# Minibinder design against a Rhodococcus ArsR-family transcriptional regulator

The target is a DNA-binding transcriptional regulator of the ArsR family from Rhodococcus.

Target sequence: MPEQHTEIRRPSLPLADVLKALGDPTRLEIIRQMSVDGEVACTTLEKTLHVSKATISYHIKTLHNVDLVTIRKEGRFYFYALRADALEAYVPGFSAHLRTLPRI

Starting binder, 93 residues: SSESELEIIFRIFKVLYSIAKAAENKSEEARRRAYRKLKRILYRLARRGDVPDIARIILRALIRRFGRKKDKELERLVREILKRIDRREERSQ

This is the structural model for those sequences.
């Protein structure tokens, strides 16, 4: 019954978009860090991943577009958190397993 | 070490993306190519004898969550691979 203004007419699957978002080693590592630490600052990811802020922003945007992360701005600082409920809905048990992996 | 497991994970997701895109594009040729690639990845993992638990988690989620809608071939492939992995794990016990 939602018709216009919703993107319902897309295939039943944002699945391709989600799979693309998960099909990158940097984005998986970002997800793993958020799974372990909860909310993670952009500056922390810059240090642990050794990539630019612009690169982090690109990856976060990709994850945000499929509703896997939330973005919080506090002044000039950015913080990212995993939408664990969303990830769990796609791959049950995934975030819990990521928390068991060794930290980098 | 943790990158090794993450490498396996993202490669599985990349091939699954290719399968989903082939379905969206209604390209049977692209779908068959992606399936062959998935088979190669999964059979290599099964032969190595050290398939990480996360690969099983992803494959089971596929059967339950993503394959429901009309990709019986994907479902059969995933179930066959999980059976081979389970038999190999039992043998290595």
């Amino acid at each position: 019954m939602p018709e216009q203004h919703t993107e319902i007419r897309r295939p039943s699957l944002p699945l391709a978009d989600v799979l693309k978002a998960l099909g990158d080693p940097t984005r998986l590592e970002i997800i793993r860090q958020m799974s372990v630490d909860g909310e993670v600052a952009c500056t922390t990811l810059e240090k642990t991943l050794h990539v630019s802020k612009a690169t982090i922003s690109y990856h976060i945007k990709t994850l945000h577009n499929v509703d896997l992360v939330t973005i919080r701005k506090e002044g000039r600082f950015y913080f990212y958190a995993l939408r664990a409920d969303a990830l769990e809905a796609y791959v049950p048990g995934f975030s819990a397993h990521l928390r068991t992996l060794p930290r980098i | 070490s943790s990158e090794s497991e993450l490498e396996i994970i993202f490669r599985i997701f990349k091939v699954l993306y290719s399968i989903a895109k082939a379905a969206e594009n209604k390209s049977e040729e692209a779908r068959r190519r992606a399936y062959r690639k998935l088979k190669r990845i999964l059979y290599r993992l099964a032969r190595r004898g050290d398939v990480p638990d996360i690969a099983r988690i992803i494959l089971r989620a596929l059967i339950r969550r993503f394959g429901r809608k009309k990709d019986k071939e994907l479902e059969r492939l995933v179930r066959e691979i999980l059976k081979r992995i389970d038999r190999r794990e039992e043998r290595s016990q």

All structures and binding outcomes here are computed predictions, not measurements.

## Step 1: leucines in place of Ala20 and Phe66

Binder Ala20, in helix 1, touches target Ala16, while Phe66, in helix 3, meets target Leu15 and Tyr90. With leucine at both positions, predicted affinity is essentially unchanged, and the starting design remains the baseline. Leu20 reaches target Leu15 as well as Ala16, but Leu66 only grazes Leu15, so a gain and a loss may cancel.

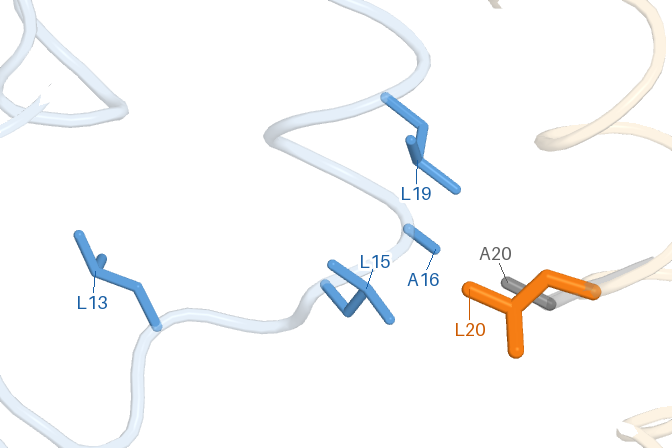
Leucine in place of Ala20 near target Leu15, Ala16 and Leu19, with the old side chain gray, the new one orange and target residues blue. Each close-up shows one of several predicted models, with close polar atoms joined by dashes; the text follows the consensus of the predictions, so the two can differ.

## Step 2: phenylalanines in place of Glu5 and Leu6

In binder helix 1, Glu5 hydrogen-bonds to target His97, and Leu6 lies against target Glu29 and Leu101. The double substitution scores below the baseline and is dropped. Phe6 adds target Pro25 and Leu28, but Phe5 makes no lasting contact, and binder Ile9 leaves target Phe94. These losses may outweigh the wider reach of Phe6.

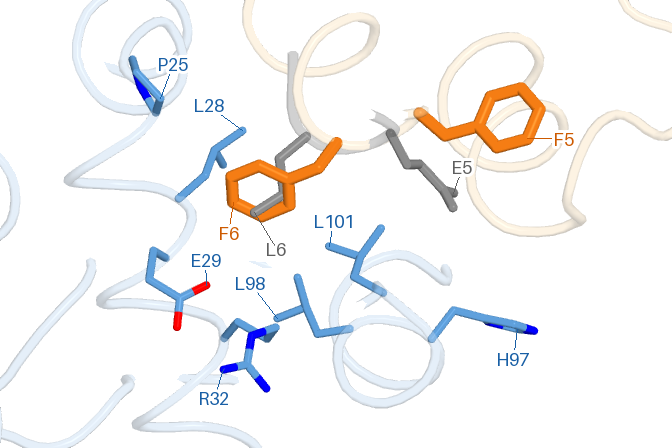
Phenylalanines in place of Glu5 and Leu6, with target Pro25, Leu28, Glu29, His97 and Leu101.

## Step 3: proline in place of Glu5, alanine in place of Phe13

Binder Glu5 bonds to target His97, and Phe13, further along helix 1, sits among target Leu19, Leu22, Val91 and Phe94. Predicted affinity falls sharply, and the baseline stands. The binder shifts on the target, Pro5 makes no stable contact, and Ala13 reaches only target Leu19 and Lys20. Removing the ring probably empties a hydrophobic pocket, though proline may also disturb the helix.

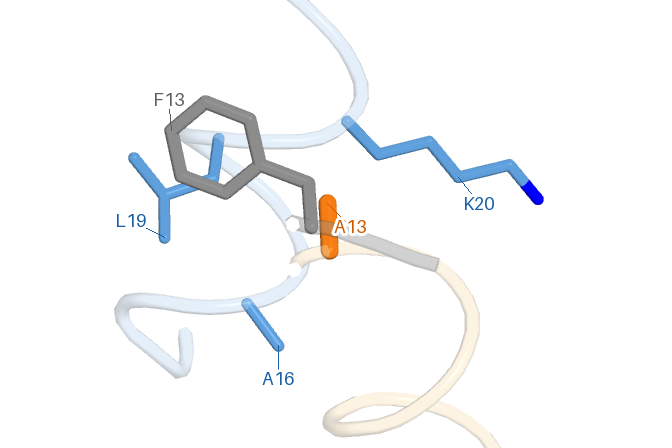
Alanine in place of Phe13 near target Ala16, Leu19 and Lys20, with the old binder overlaid on the new pose.

## Step 4: valine in place of Ala20

Binder Ala20 touches target Ala16. With valine there, predicted affinity rises, and this design becomes the baseline. Val20 keeps the same partner, while binder Leu6, Ile57 and Phe66 pick up target Leu28, Gly93 and Leu19, respectively. A somewhat larger nonpolar group may seat both helices more snugly.

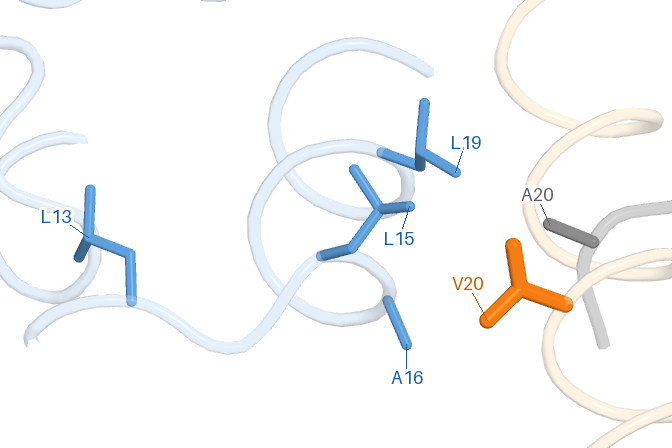
Valine in place of Ala20, beside target Leu15, Ala16 and Leu19.

## Step 5: leucine in place of Phe66

Binder Phe66 now rests against target Leu15 and Leu19. The leucine variant scores below the baseline, so phenylalanine stays. Leu66 has no consistent partner and seems too short to reach this patch well. That fits the idea that Leu20 offset the same loss in step 1.

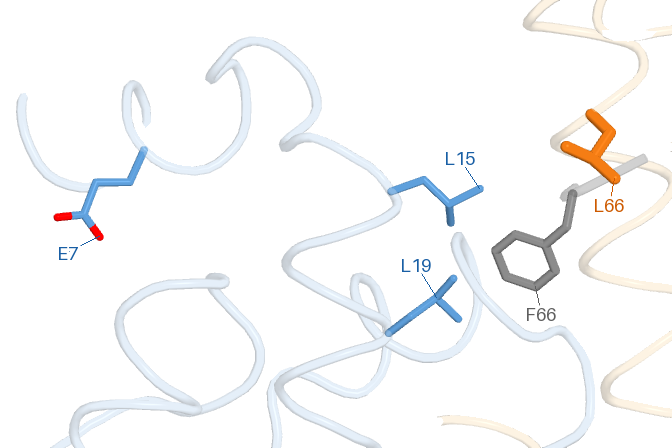
Leucine in place of Phe66, near target Leu15 and Leu19.

## Step 6: arginine in place of Lys70

Lys70 lies in a binder loop, clear of the target. Predicted affinity holds about level with arginine, and the baseline is retained. Arg70 also stays clear and preserves the positive charge. Binder Phe66 loses target Leu19 at no evident cost.

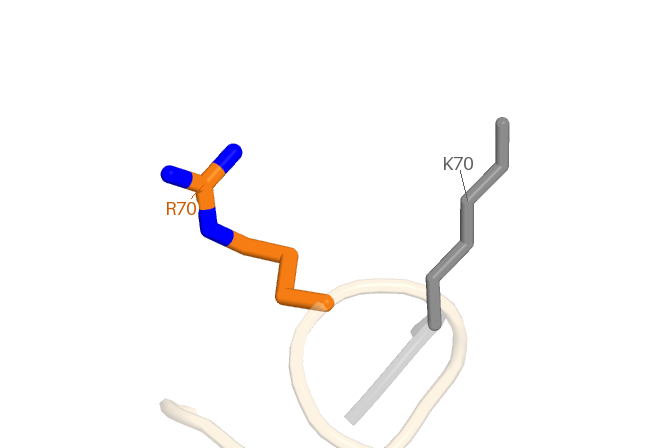
Arginine in place of Lys70, with the old binder overlaid on the new pose and no target residue close enough to draw.

## Step 7: phenylalanine in place of Leu6, alanine in place of Phe10

In binder helix 1, Leu6 touches target Leu28, Glu29 and Leu101, and Phe10 covers target Gly23, Asp24, Pro25 and Leu28. The pair scores on a par with the baseline and is not adopted. Ala10 gives up Leu28, while Phe6 spans target Pro25, Leu28, Glu29 and Arg32, so one ring may stand in for the other. Binder Glu5 also loses its bond to target His97, which suggests that bond is dispensable here.

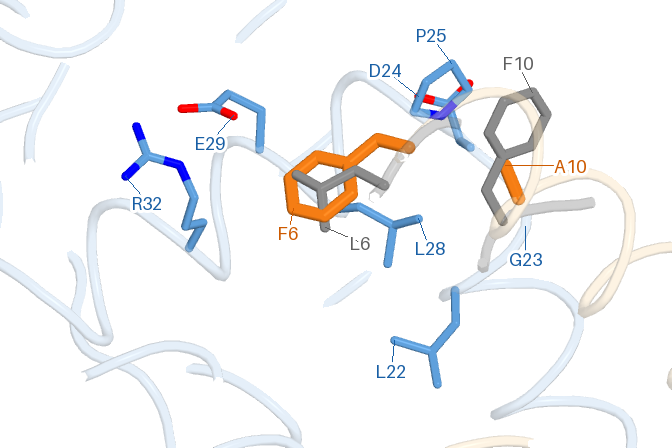
Phenylalanine in place of Leu6 and alanine in place of Phe10, facing target Gly23, Asp24, Pro25, Leu28, Glu29 and Arg32.

## Step 8: leucines in place of Arg65 and Lys69

In binder helix 3, Arg65 leans on target Tyr90, and Lys69 has no regular partner. Predicted affinity is higher with the two leucines, and both join Val20 in the baseline. Leu65 only brushes target Leu15, Leu69 makes no lasting contact, and binder Phe66 loses target Leu15 and Leu19, so the contacts do not explain the gain. Less positive charge or a steadier helix could contribute, but neither substitution can be credited alone.

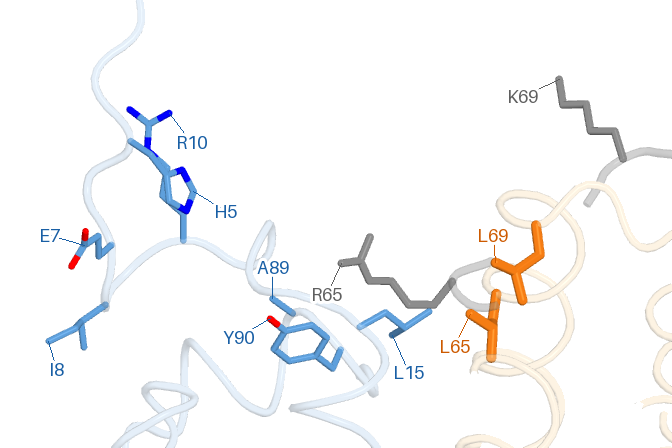
Leucines in place of Arg65 and Lys69, with nearby target residues including Leu15, Ala89 and Tyr90.

## Step 9: glutamate in place of Phe10

Binder Phe10 lies across target Gly23, Asp24, Pro25 and Leu28. Glutamate lowers predicted affinity and is discarded. Glu10 retains only Asp24 and Pro25, and the bond from binder Glu5 to target His97 disappears. The likely costs are a negative charge beside Asp24 and lost nonpolar cover, with no Phe6 to compensate.

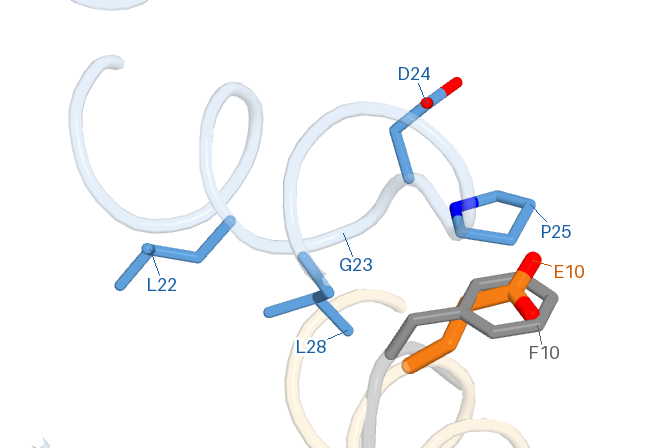
Glutamate in place of Phe10, opposite target Gly23, Asp24, Pro25 and Leu28.

## Step 10: alanine in place of Ile58

Binder Ile58, in helix 3, makes only glancing contact with target Val91. The alanine variant scores far below the baseline and is set aside. Ala58 loses that contact, and binder Leu6 parts from target Arg32, a partner it has in this baseline. Such small changes hardly explain the drop; Ile58 may brace the binder's own helices.

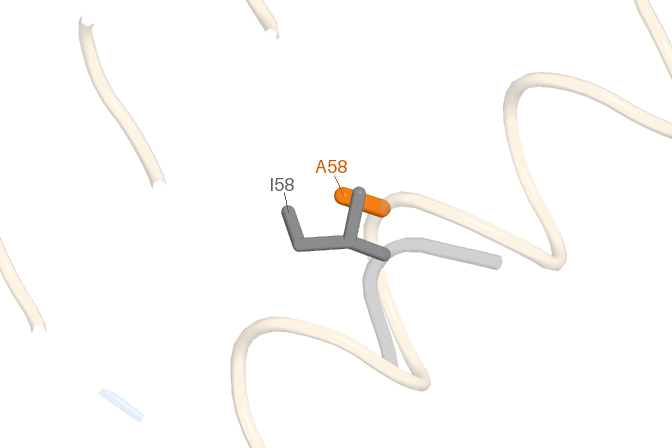
Alanine in place of Ile58, with the old binder overlaid on the new pose and no target residue in range.

## Step 11: phenylalanine in place of Ile9

Binder Ile9, in helix 1, bridges target Leu28 and Phe94. Predicted affinity is much lower with phenylalanine, so isoleucine stays. Phe9 keeps Phe94 but trades Leu28 for target His97, and binder Leu6 loses target Arg32. The ring probably does not match the space that isoleucine fills.

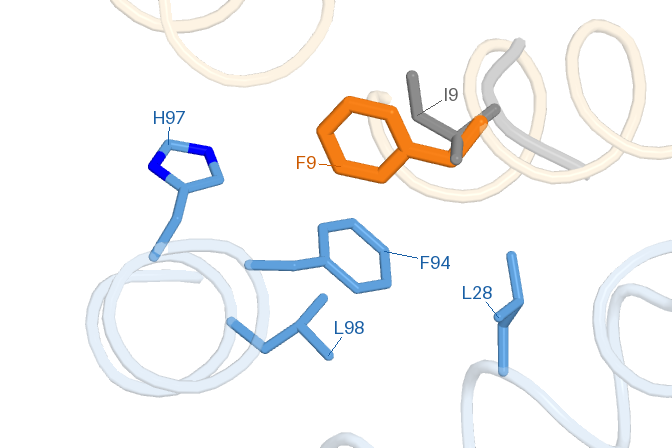
Phenylalanine in place of Ile9, among target Leu28, Phe94, His97 and Leu98.

## Step 12: glycine in place of Ile57, alanine in place of Leu62

In binder helix 3, Ile57 contacts target Gly93, Phe94 and His97, whereas Leu62 does not engage the target. Together the substitutions bring a steep fall in predicted affinity, and neither is kept. Neither new residue holds a target contact, and binder Ala61 loses target Val91. Glycine removes a hydrophobic contact and may loosen the helix, though Ala62 could also weaken the fold.

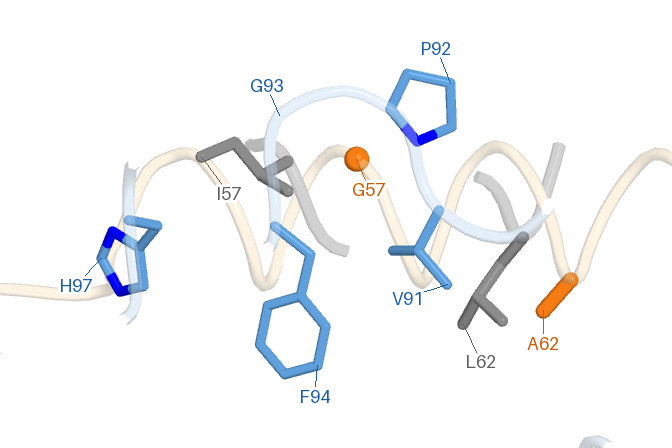
Glycine in place of Ile57 and alanine in place of Leu62, with target Val91, Gly93, Phe94 and His97.

## Step 13: glutamate in place of Phe10, asparagine in place of Asp71

Binder Phe10 covers target Gly23, Asp24, Pro25 and Leu28, while Asp71 sits in a binder loop away from the interface. This design scores far below the baseline, which stands. Glu10 again keeps only Asp24 and Pro25, and Asn71 finds no partner. The drop exceeds that in step 9, hinting that Asn71 adds a cost, though it has no target contact to explain one.

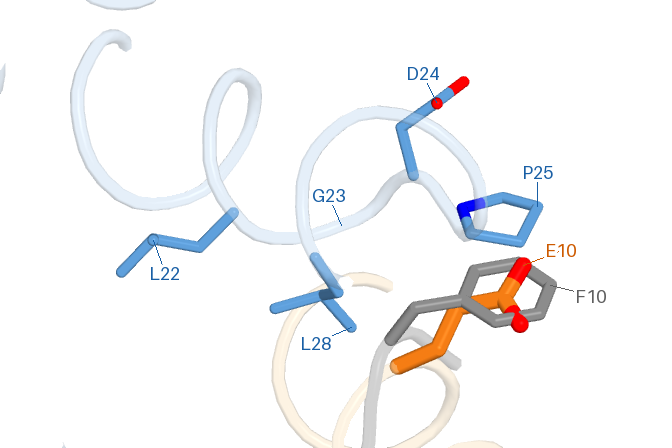
Glutamate in place of Phe10 in the Asn71 variant, beside target Gly23, Asp24, Pro25 and Leu28.

## Step 14: glycine in place of Asp50

Binder Asp50 is a loop residue with no persistent target contact. Predicted affinity falls with glycine, and aspartate is retained. The contacts are unchanged and offer no explanation; a floppier loop is one possibility.

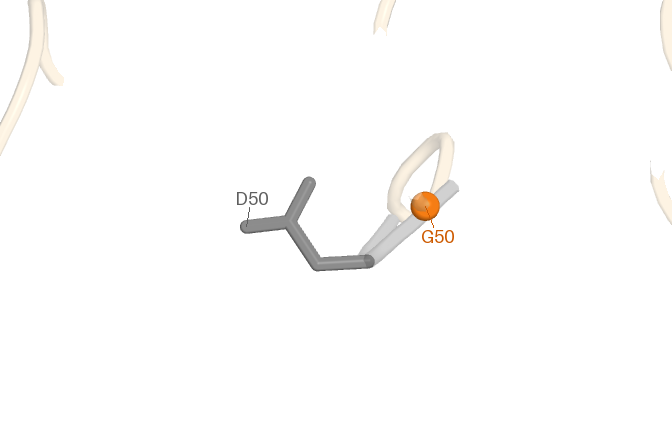
Glycine in place of Asp50, with no target residue near enough to show.

## Step 15: methionine in place of Glu7, threonine in place of Leu65

Binder Glu7, in helix 1, skims target Pro25, and Leu65, in helix 3, skims target Leu15. Predicted affinity is much lower for the pair, leaving the baseline in place. Both new residues keep the same faint contacts, so the cause is unclear. Threonine suits helices less well than leucine, but the loss of charge at position 7 could matter too.

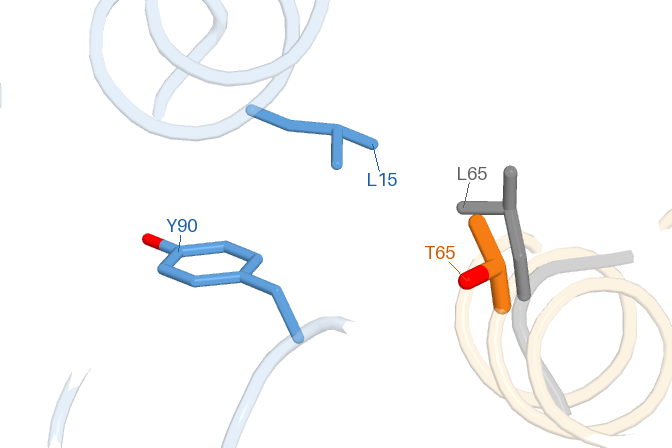
Threonine in place of Leu65 near target Leu15 and Tyr90, with the old binder overlaid on the new pose.

## Step 16: methionine in place of Phe13

In the baseline, binder Phe13 nestles among target Leu22, Leu28 and Val91. Methionine scores far below it and is not taken forward. Met13 holds only Leu22, and binder Tyr17 loses target Leu19. In line with step 3, this pocket appears to need the breadth of a ring.

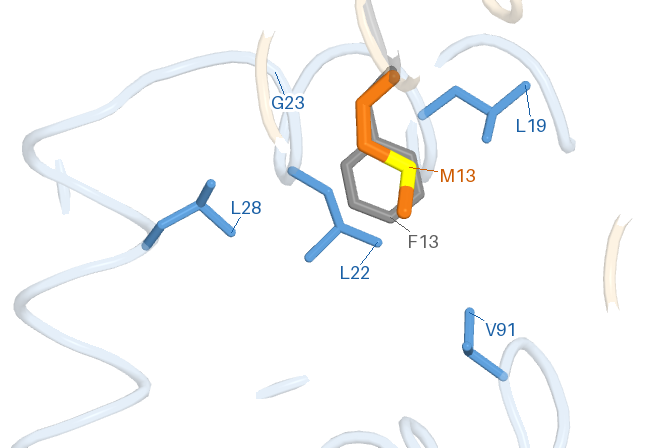
Methionine in place of Phe13, surrounded by target Leu19, Leu22, Leu28 and Val91.

## Step 17: leucine in place of Ile9

Binder Ile9 touches target Leu28 and Phe94. With leucine, predicted affinity falls a long way, and the baseline stays. Leu9 keeps Phe94 but, like Phe9, misses Leu28, although binder Leu6 regains target Glu29. Since leucine and isoleucine are the same size, the position of the branch probably matters.

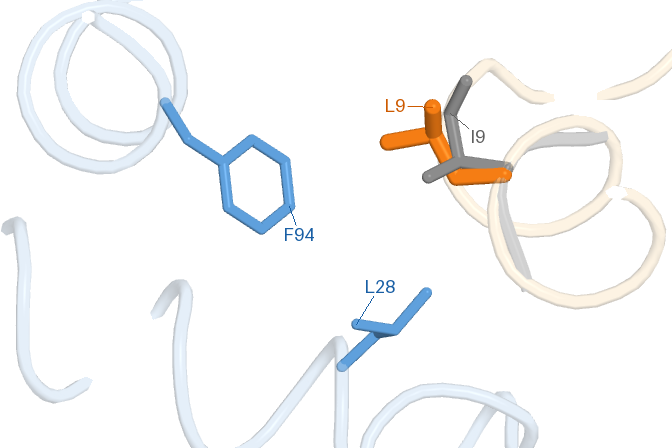
Leucine in place of Ile9, with target Leu28 and Phe94.

## Final design

The best design is the baseline from step 8, with valine in place of Ala20 and leucines in place of Arg65 and Lys69. It scores far above the starting binder, and its interface is predicted with confidence.

Final sequence: SSESELEIIFRIFKVLYSIVKAAENKSEEARRRAYRKLKRILYRLARRGDVPDIARIILRALIRLFGRLKDKELERLVREILKRIDRREERSQ

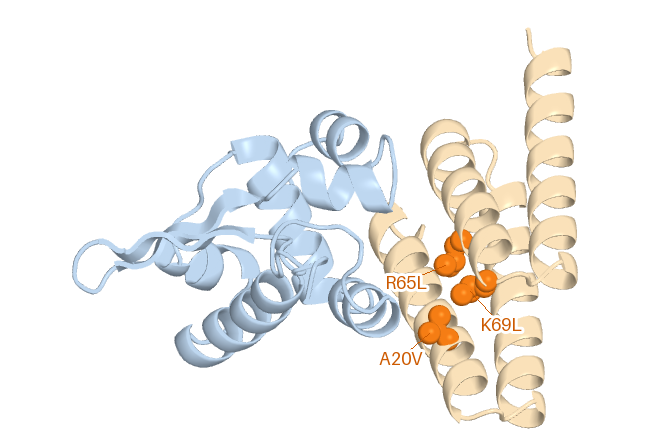
The final complex, with the target pale blue, the binder pale orange and the substituted side chains as orange spheres.

## What the target wants from a binder

The predictions favor a largely hydrophobic face built from binder helices 1 and 3. In helix 1, they prefer isoleucine at position 9, bridging target Leu28 and Phe94, and phenylalanine at 13, among target Leu22, Leu28 and Val91. Phe10 covers target Gly23 to Pro25 and Leu28, although alanine is tolerated there alongside Phe6. Valine does better than alanine at 20, opposite target Ala16. Binder Leu16 and Tyr17 add contact around target Leu19, and Glu5 bonds to target His97.

In helix 3, binder Ile54 and Ile57 cover target Phe94 and His97, and Ala61 meets target Val91. The predictions also favor Ile58, the Leu65 and Leu69 pair, and loop residue Asp50, despite their having little or no target contact.

They disfavor reshaping binder Ile9, replacing the Phe13 ring, putting glutamate at 10 beside target Asp24, and trimming the large nonpolar side chains of helix 3.